# Mutating a nanobody against a Hydrogenimonas NifB/NifX family protein

The starting design is a 114-residue nanobody, modelled against a mostly helical patch of a NifB/NifX family molybdenum-iron cluster-binding protein from Hydrogenimonas.

Starting nanobody: QVQLVESGGGLVQVGGSLRLSCVVSGSTFALVLIGWYRQAPGKRREMVADIVSSRYTDYAGSVKGRFTISRDNAKKTSYLQMNNVKPEDTGVYYCRLFYRNDYWGQGTQVTVSS

Target: YRLRLSQVGYRTEKIEKVRRNNMLTAMPVKMNKENPPLTTVFGKAKWFAFVDDGGSVEIRENPYAGAGPKTVAWLIGLGVDTIVTQHIGGNPFMVMKEAGVRLFYPGEGRILVGQVLEKLKHGSMEEITVDNIMRFAHH

The predicted pose of the binder on its target:
């Protein structure tokens, strides 16, 4: 990208820094507290934890709890590019895939946000894809 | 620059129909959530309908069964088909796109005459 726009050299570099600084991972969590466990209810989850590039965690209330496609659109609209979830329905999954969001499975059982942070550092989670989505769908 | 331009508003008789269009330009990102809102004079802007992707729609109770939202992704356009309009449908209709920020169009006036 370049237009010459010498004053926009600032804009070009700023845009790249913003995109790099705006990488964002979201995961559905059971409650708004420090280091909460993930919930298995994606589109109905009341809370989401957000993790930025620096490992900072923020928990926000889902304004669309109970409306899976809108929950997904909200997350995409916030700039989320990565989702970590134990379960996801086919419809929310397809909306994520259309938007280029990558999804990862953190494993079975009770998993805390802190454990997901460690797995993110090591890239050790299975990616959820069109080929394996049925293993993670709720009925 | 992302721009939303509404069109198709105007005067319509009670019980009649109008089709509104919203063209999105300047976007390089997926248009995941597009909505239509309206504002009557002296009232707050309220949701009318929205659509996620091309398949999941939601409607305000006051328009359900009468209005239909749709989209054409190739044309980056959303449509609001307004049927069986009522006087309370009068107002300025705005298109909304949510992606990192809210993007709003300029609005198009719909006036329902009895």

All structures and binding effects here come from computation, not measurement. Residues are numbered sequentially along each chain, not by an antibody scheme.

In the binder's CDR1, V32 and L33 rest against target A73, with V32 also reaching target I76. In CDR2, D50 and D58 form salt bridges with target K70, V52 and Y56 cover the surface around target P69 and V95, and S53 and R55 engage target E98. In CDR3, F98 lies against target W74 and G77, while the backbone of R100 hydrogen-bonds to that of target G77.

Each round mutates the incumbent, the best design so far, and is judged against it.

## Round 1: L33V+R100E

Q: What happens when L33V+R100E shortens a leucine and reverses a charge?

A: The pair is expected to hurt badly, so the starting design stays. Binder L33 touches target A73 and binder R100 bonds to target G77, but the variant cannot be placed reliably. A backbone bond needs no particular side chain, so it does not by itself explain the loss.

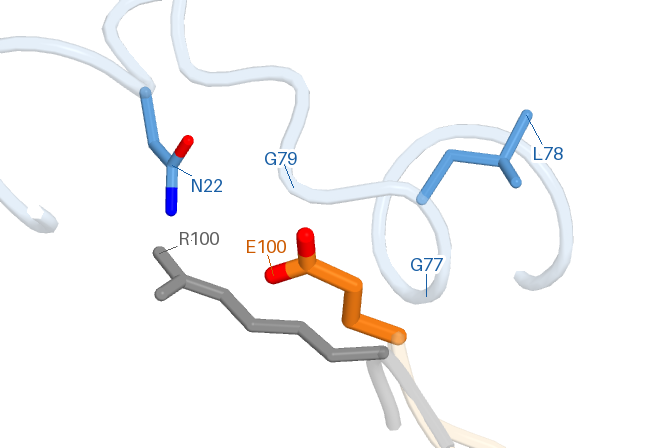
R100E overlaid on the incumbent's pose, with the old side chain gray, the new one orange, and target N22, G77, L78 and G79 blue. Throughout, dashed lines are the polar contacts of just the one model drawn; the text follows the consensus of the predictions, so the two can differ.

## Round 2: D50T+R55Y

Q: How does CDR2 respond when D50T+R55Y removes two charges?

A: This is expected to hurt and is dropped. Neutral side chains cannot keep the salt bridges from binder D50 to target K70 and from binder R55 to target E98. Either loss could explain why the variant has no dependable pose.

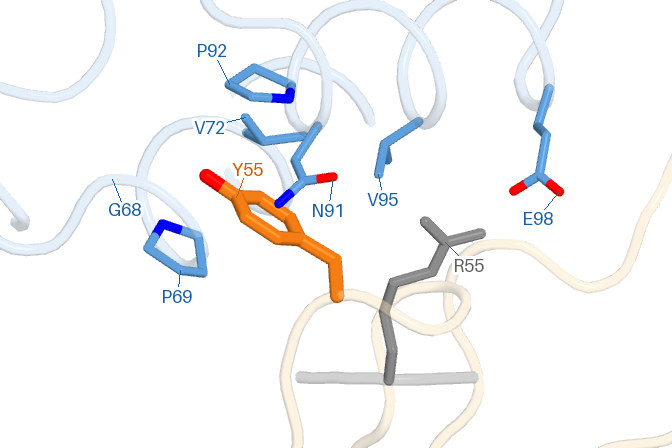
R55Y near target P69, N91, V95 and E98.

## Round 3: D50F+V52A

Q: What about D50F+V52A, which enlarges one side chain and shrinks another?

A: It is expected to hurt severely, and the incumbent stands. The binder's position becomes uncertain. Phenylalanine cannot replace the charge pairing with target K70, and alanine probably covers less of target P69, K70, A73 and V95 than valine does.

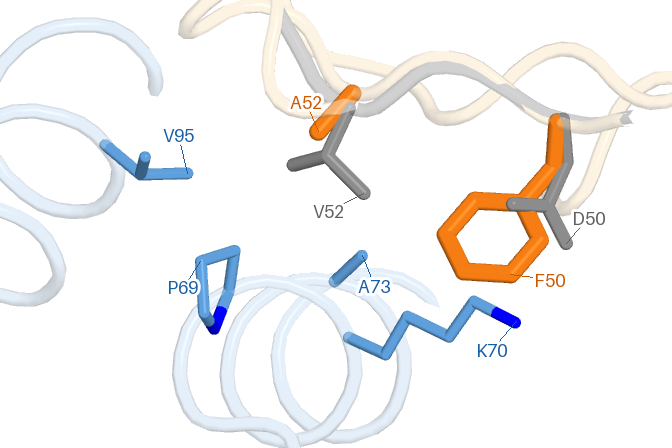
D50F+V52A laid onto the earlier pose, with target P69, K70, A73 and V95.

## Round 4: Y56L+R100H

Q: How does the binder fare with Y56L+R100H?

A: These mutations are expected to hurt, and neither is kept. Binder Y56 lies against target P69, N91 and V95 and hydrogen-bonds to N91, which a leucine side chain cannot do. With no trustworthy pose, the effect of histidine near target G77 is unknown.

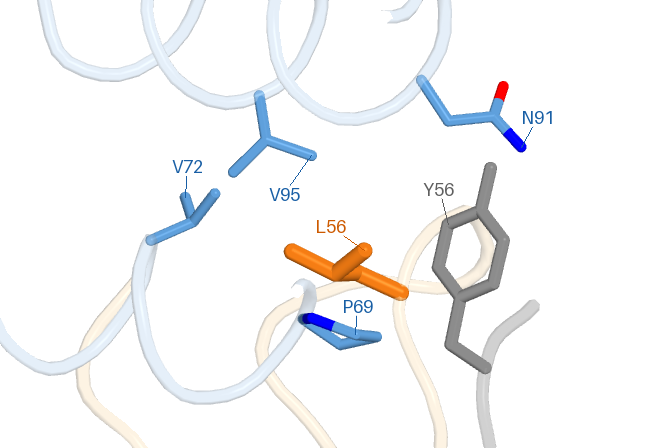
Y56L with target P69, V72, N91 and V95.

## Round 5: A30I+R100L

Q: What comes of adding hydrophobic side chains through A30I+R100L?

A: The change is expected to help and becomes the incumbent. The pose shifts, and binder L100 keeps the backbone bond to target G77 while gaining contact with target R19. Leucine may suit that positive neighbour better than arginine does. Binder position 30 has no consistent contact before or after, though its contribution cannot be excluded.

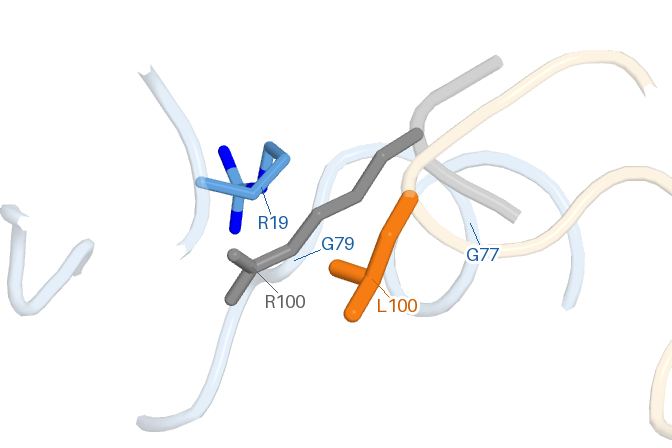
R100L with target R19, G77 and G79, the old binder laid onto the new pose.

## Round 6: F29S+V52T

Q: What does introducing hydroxyl groups with F29S+V52T do?

A: It is expected to make little difference, so the incumbent remains. Binder position 29 has no regular target contact either way. Binder T52 retains target K70 but loses P69 and A73. As the pose shifts, binder Y56 trades target N91 for A67 and K70, and binder S53 loses its hydrogen bond to target E98. The gains and losses may cancel.

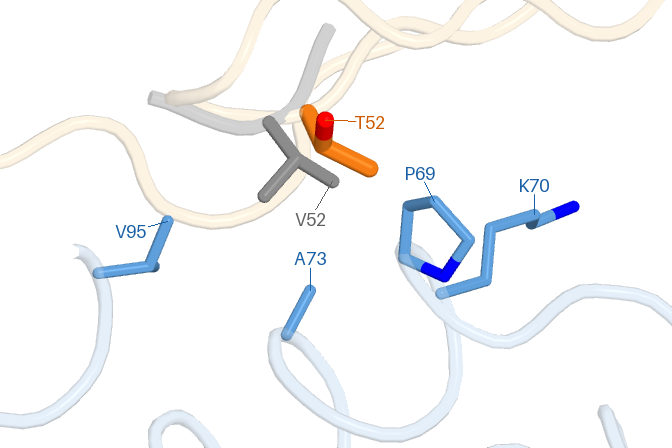
V52T beside target P69, K70, A73 and V95.

## Round 7: V32P+V52T

Q: And if that threonine comes with a proline, as V32P+V52T?

A: This pairing is expected to help and is carried forward. Binder P32 keeps valine's contacts with target A73 and I76, while binder T52 holds target P69 and K70 but leaves A73. In the shifted pose, binder L33 and Y56 reach target K70, and the hydrogen bonds to target N91 and E98 disappear. Comparison with round 6 points toward proline, perhaps because it stiffens CDR1, although that round also includes F29S.

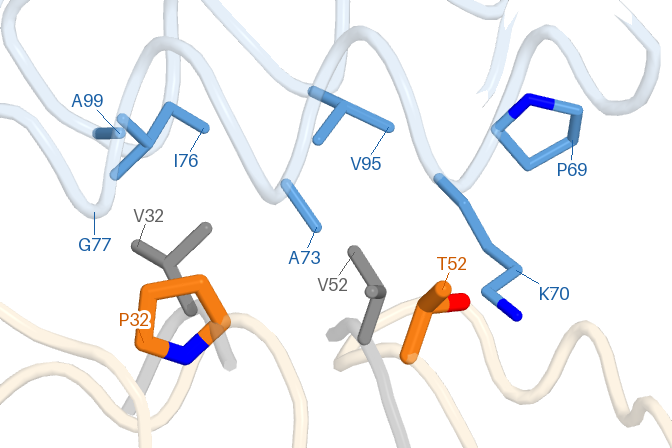
V32P+V52T with target P69, K70, A73 and I76.

## Round 8: F29S+Y99L+N101R

Q: What follows from F29S+Y99L+N101R, around the edge of the interface?

A: Together they are expected to help, giving a new incumbent. The pose moves again. Binder S29 has no stable contact, binder L99 only grazes target I76 and G77 where tyrosine rests on I76, and binder R101 gives up asparagine's contact with target T12. These contacts do not explain the gain.

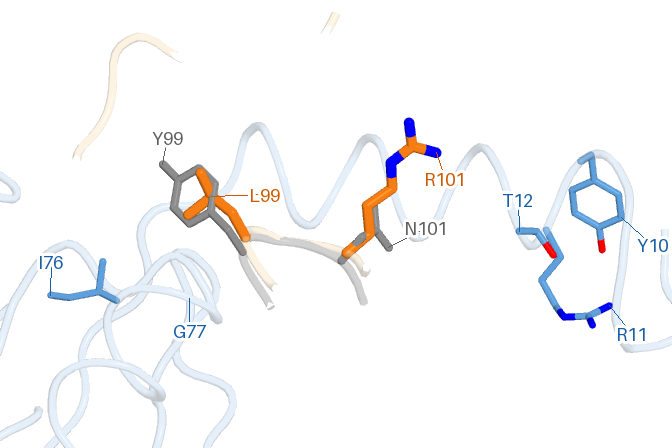
Y99L+N101R near target T12, I76 and G77.

## Round 9: L33A+L100S

Q: What is the effect of trimming two leucines with L33A+L100S?

A: The trimming is expected to hurt greatly and is discarded. In the incumbent, binder L33 leans on target K70 and binder L100 bonds to target G77. The variant finds no reliable placement, possibly because it offers less nonpolar surface.

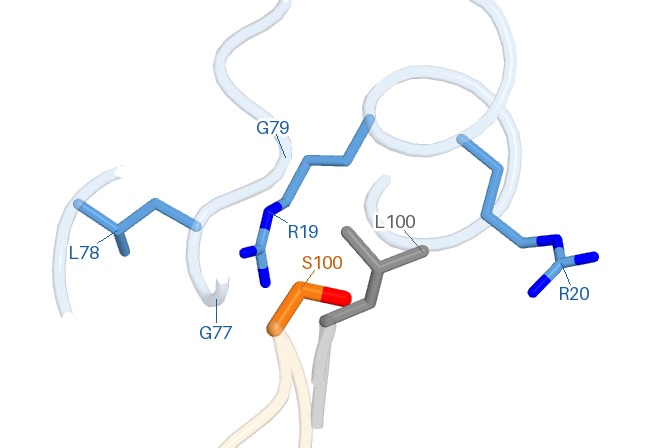
L100S overlaid on the incumbent's pose, with target R19, R20 and G77.

## Round 10: L33M+D58P

Q: How does L33M+D58P play out around target K70?

A: It is expected to hurt badly, leaving the incumbent in place. Binder L33 and D58 both engage that lysine, and the variant's pose is unresolved. Proline removes a salt bridge and may distort the backbone, while methionine is more flexible than leucine. Either could be responsible.

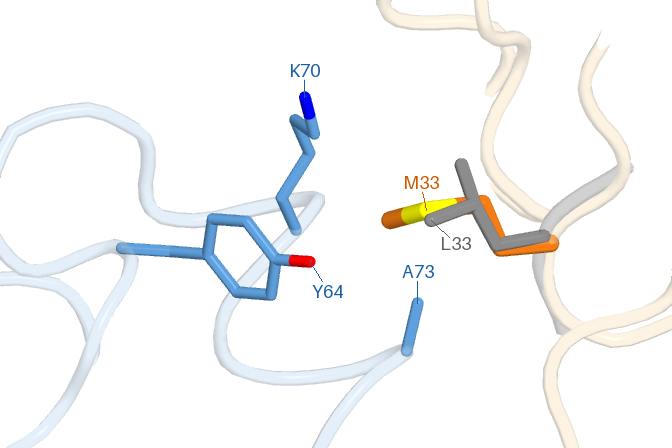
L33M laid onto the earlier pose, beside target Y64, K70 and A73.

## Round 11: I30T+Y56R

Q: What if I30T+Y56R makes two contact residues more polar?

A: The mutations are expected to hurt heavily and are not kept. By now binder I30 touches target A99, and binder Y56 lies over target A67, P69 and K70. The variant cannot be positioned with confidence. Threonine offers less hydrophobic surface, and arginine may be repelled by target K70.

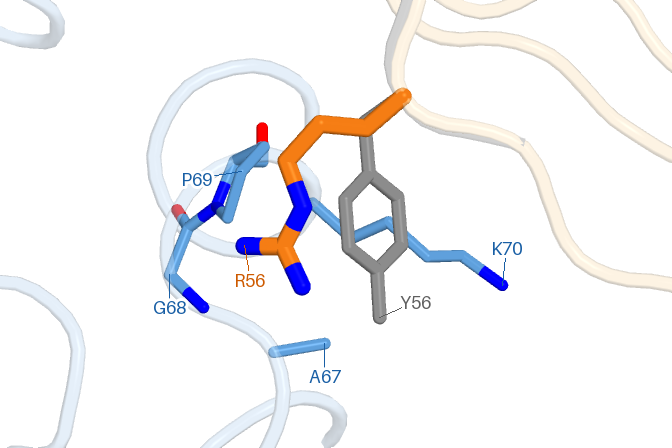
Y56R overlaid on the incumbent's pose, with target A67, G68, P69 and K70.

## Round 12: S53Y+L100I

Q: What results when S53Y+L100I adds a ring and moves a branch point?

A: The variant takes over as incumbent, since the pair is expected to help. Where binder S53 only brushes target V95, tyrosine settles against V95 and E98, and binder I30 also gains target E98. Binder I100 preserves the backbone bond to target G77. The ring's broader coverage is a plausible cause, but it is not tested alone.

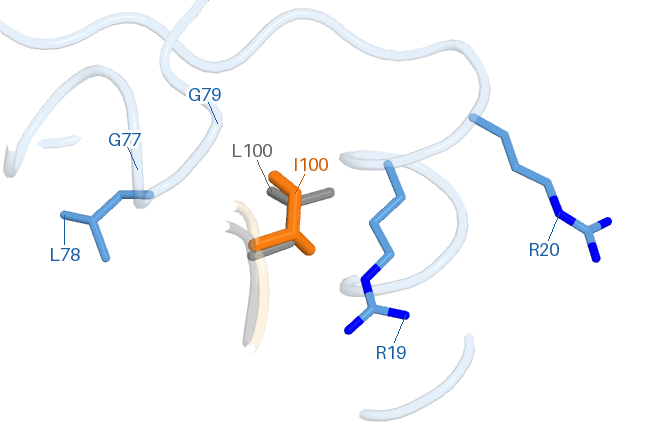
L100I with target R19, R20, G77, L78 and G79.

## Round 13: I30L+Y53R+I100N

Q: How does I30L+Y53R+I100N, with a mutation in each CDR, compare?

A: It is expected to hurt severely and is set aside. Binder L30 still touches target E98 and A99, and binder N100 still bonds to target G77. Binder R53 replaces tyrosine's packing with a salt bridge to target E98. Elsewhere, binder L33 moves from target K70 to Y64, and binder F98 gains target W74. Lost packing may matter, but the contacts do not clearly explain so large a drop.

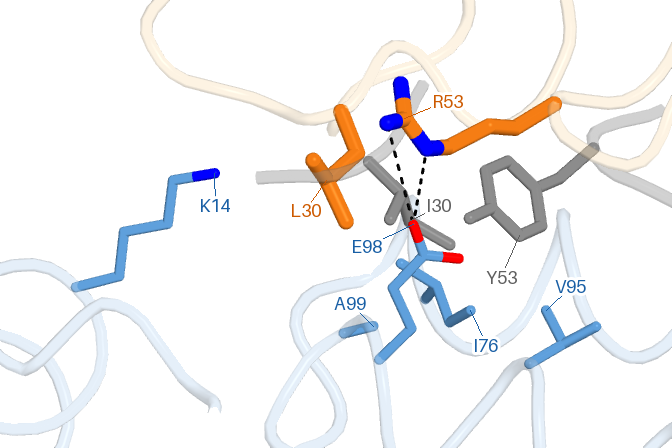
I30L+Y53R near target V95, E98 and A99.

## Round 14: P32G+Y53I

Q: What happens when P32G+Y53I replaces two ring-shaped residues?

A: This is expected to hurt greatly, so the incumbent holds. No dependable pose emerges. Glycine may loosen CDR1 and has no side chain to offer target A73 and I76, while isoleucine may not span target V95 and E98 as tyrosine does.

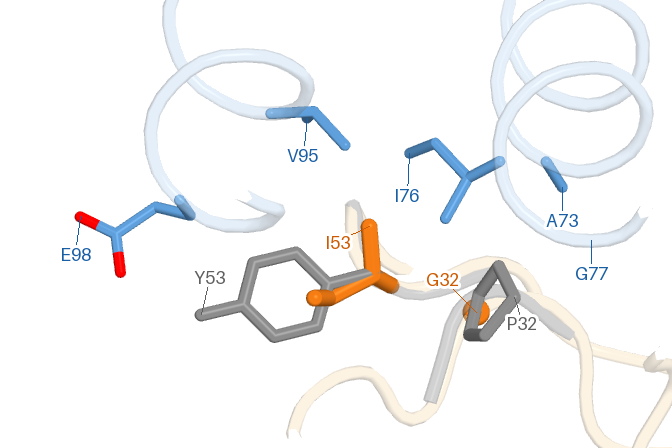
P32G+Y53I laid onto the earlier pose, with target A73, I76, V95 and E98.

## Round 15: D50E+T52V+I100F

Q: What does D50E+T52V+I100F do by changing shapes while keeping the charge?

A: The set is expected to hurt badly and is dropped. The variant's placement is uncertain. Glutamate may be too long for aspartate's bridge to target K70, valine removes a hydroxyl beside target P69 and K70, and phenylalanine may crowd the backbone bond to target G77.

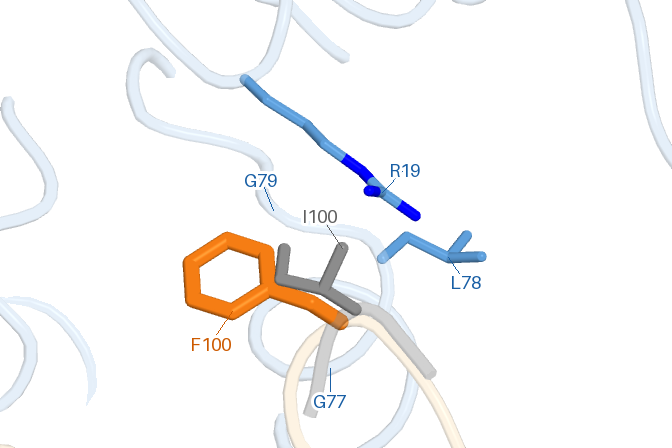
I100F overlaid on the incumbent's pose, with target R19, G77, L78 and G79.

## Round 16: P32L+T52V

Q: Where does P32L+T52V leave the binder?

A: The pair is expected to hurt severely, and the incumbent stays. Binder P32 sits on target A73 and I76, and binder T52 on target P69 and K70, but the variant has no reliable pose. Since earlier incumbents accommodate V52, leucine's bulk or the loss of proline's rigidity is the likelier cause.

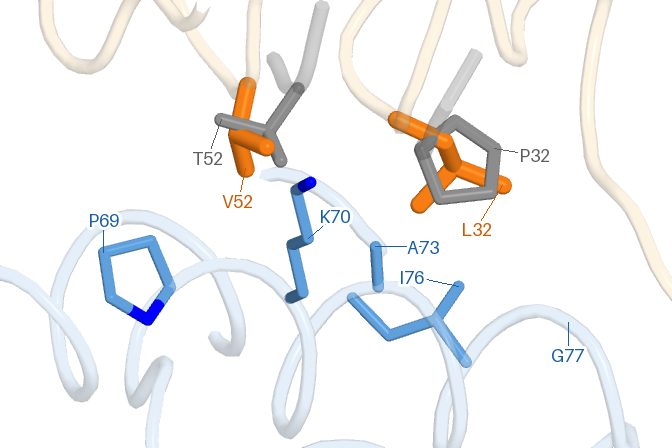
P32L+T52V with target P69, K70, A73 and I76.

## The resulting design

The best design is the one from round 12. It carries F29S+A30I+V32P+V52T+S53Y+Y99L+R100I+N101R, which together are expected to help greatly relative to the start, and its interface is predicted with confidence.

Final sequence: QVQLVESGGGLVQVGGSLRLSCVVSGSTSILPLIGWYRQAPGKRREMVADITYSRYTDYAGSVKGRFTISRDNAKKTSYLQMNNVKPEDTGVYYCRLFLIRDYWGQGTQVTVSS

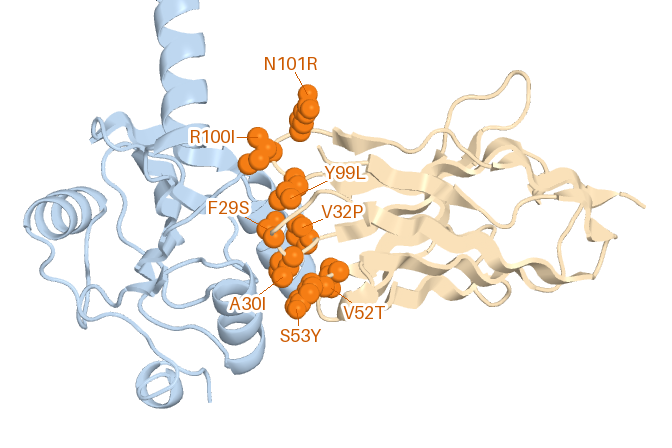
The whole final complex, with the target pale blue, the binder pale orange and side chains that differ from the start as orange spheres.

## What this target wants

The predictions favor a binder that surrounds target K70, with D50 and D58 supplying negative charge and L33, T52 and Y56 fitting closely around it. Nearby they favor shape-matched packing: binder P32 on target A73 and I76, aromatic binder Y53 on target V95 and E98, and hydrophobic binder I30 on target E98 and A99. In CDR3, they favor F98 against target G77 and L78, and leucine or isoleucine at binder position 100, whose backbone bonds to target G77.

They disfavor variants that alter the binder's aspartates or L33, replace Y53 or Y56, put glycine or leucine at position 32, or make position 100 polar or aromatic. Even a new salt bridge to target E98 does not guarantee a predicted gain. Because every round combines mutations, these preferences are inferred from groups of changes.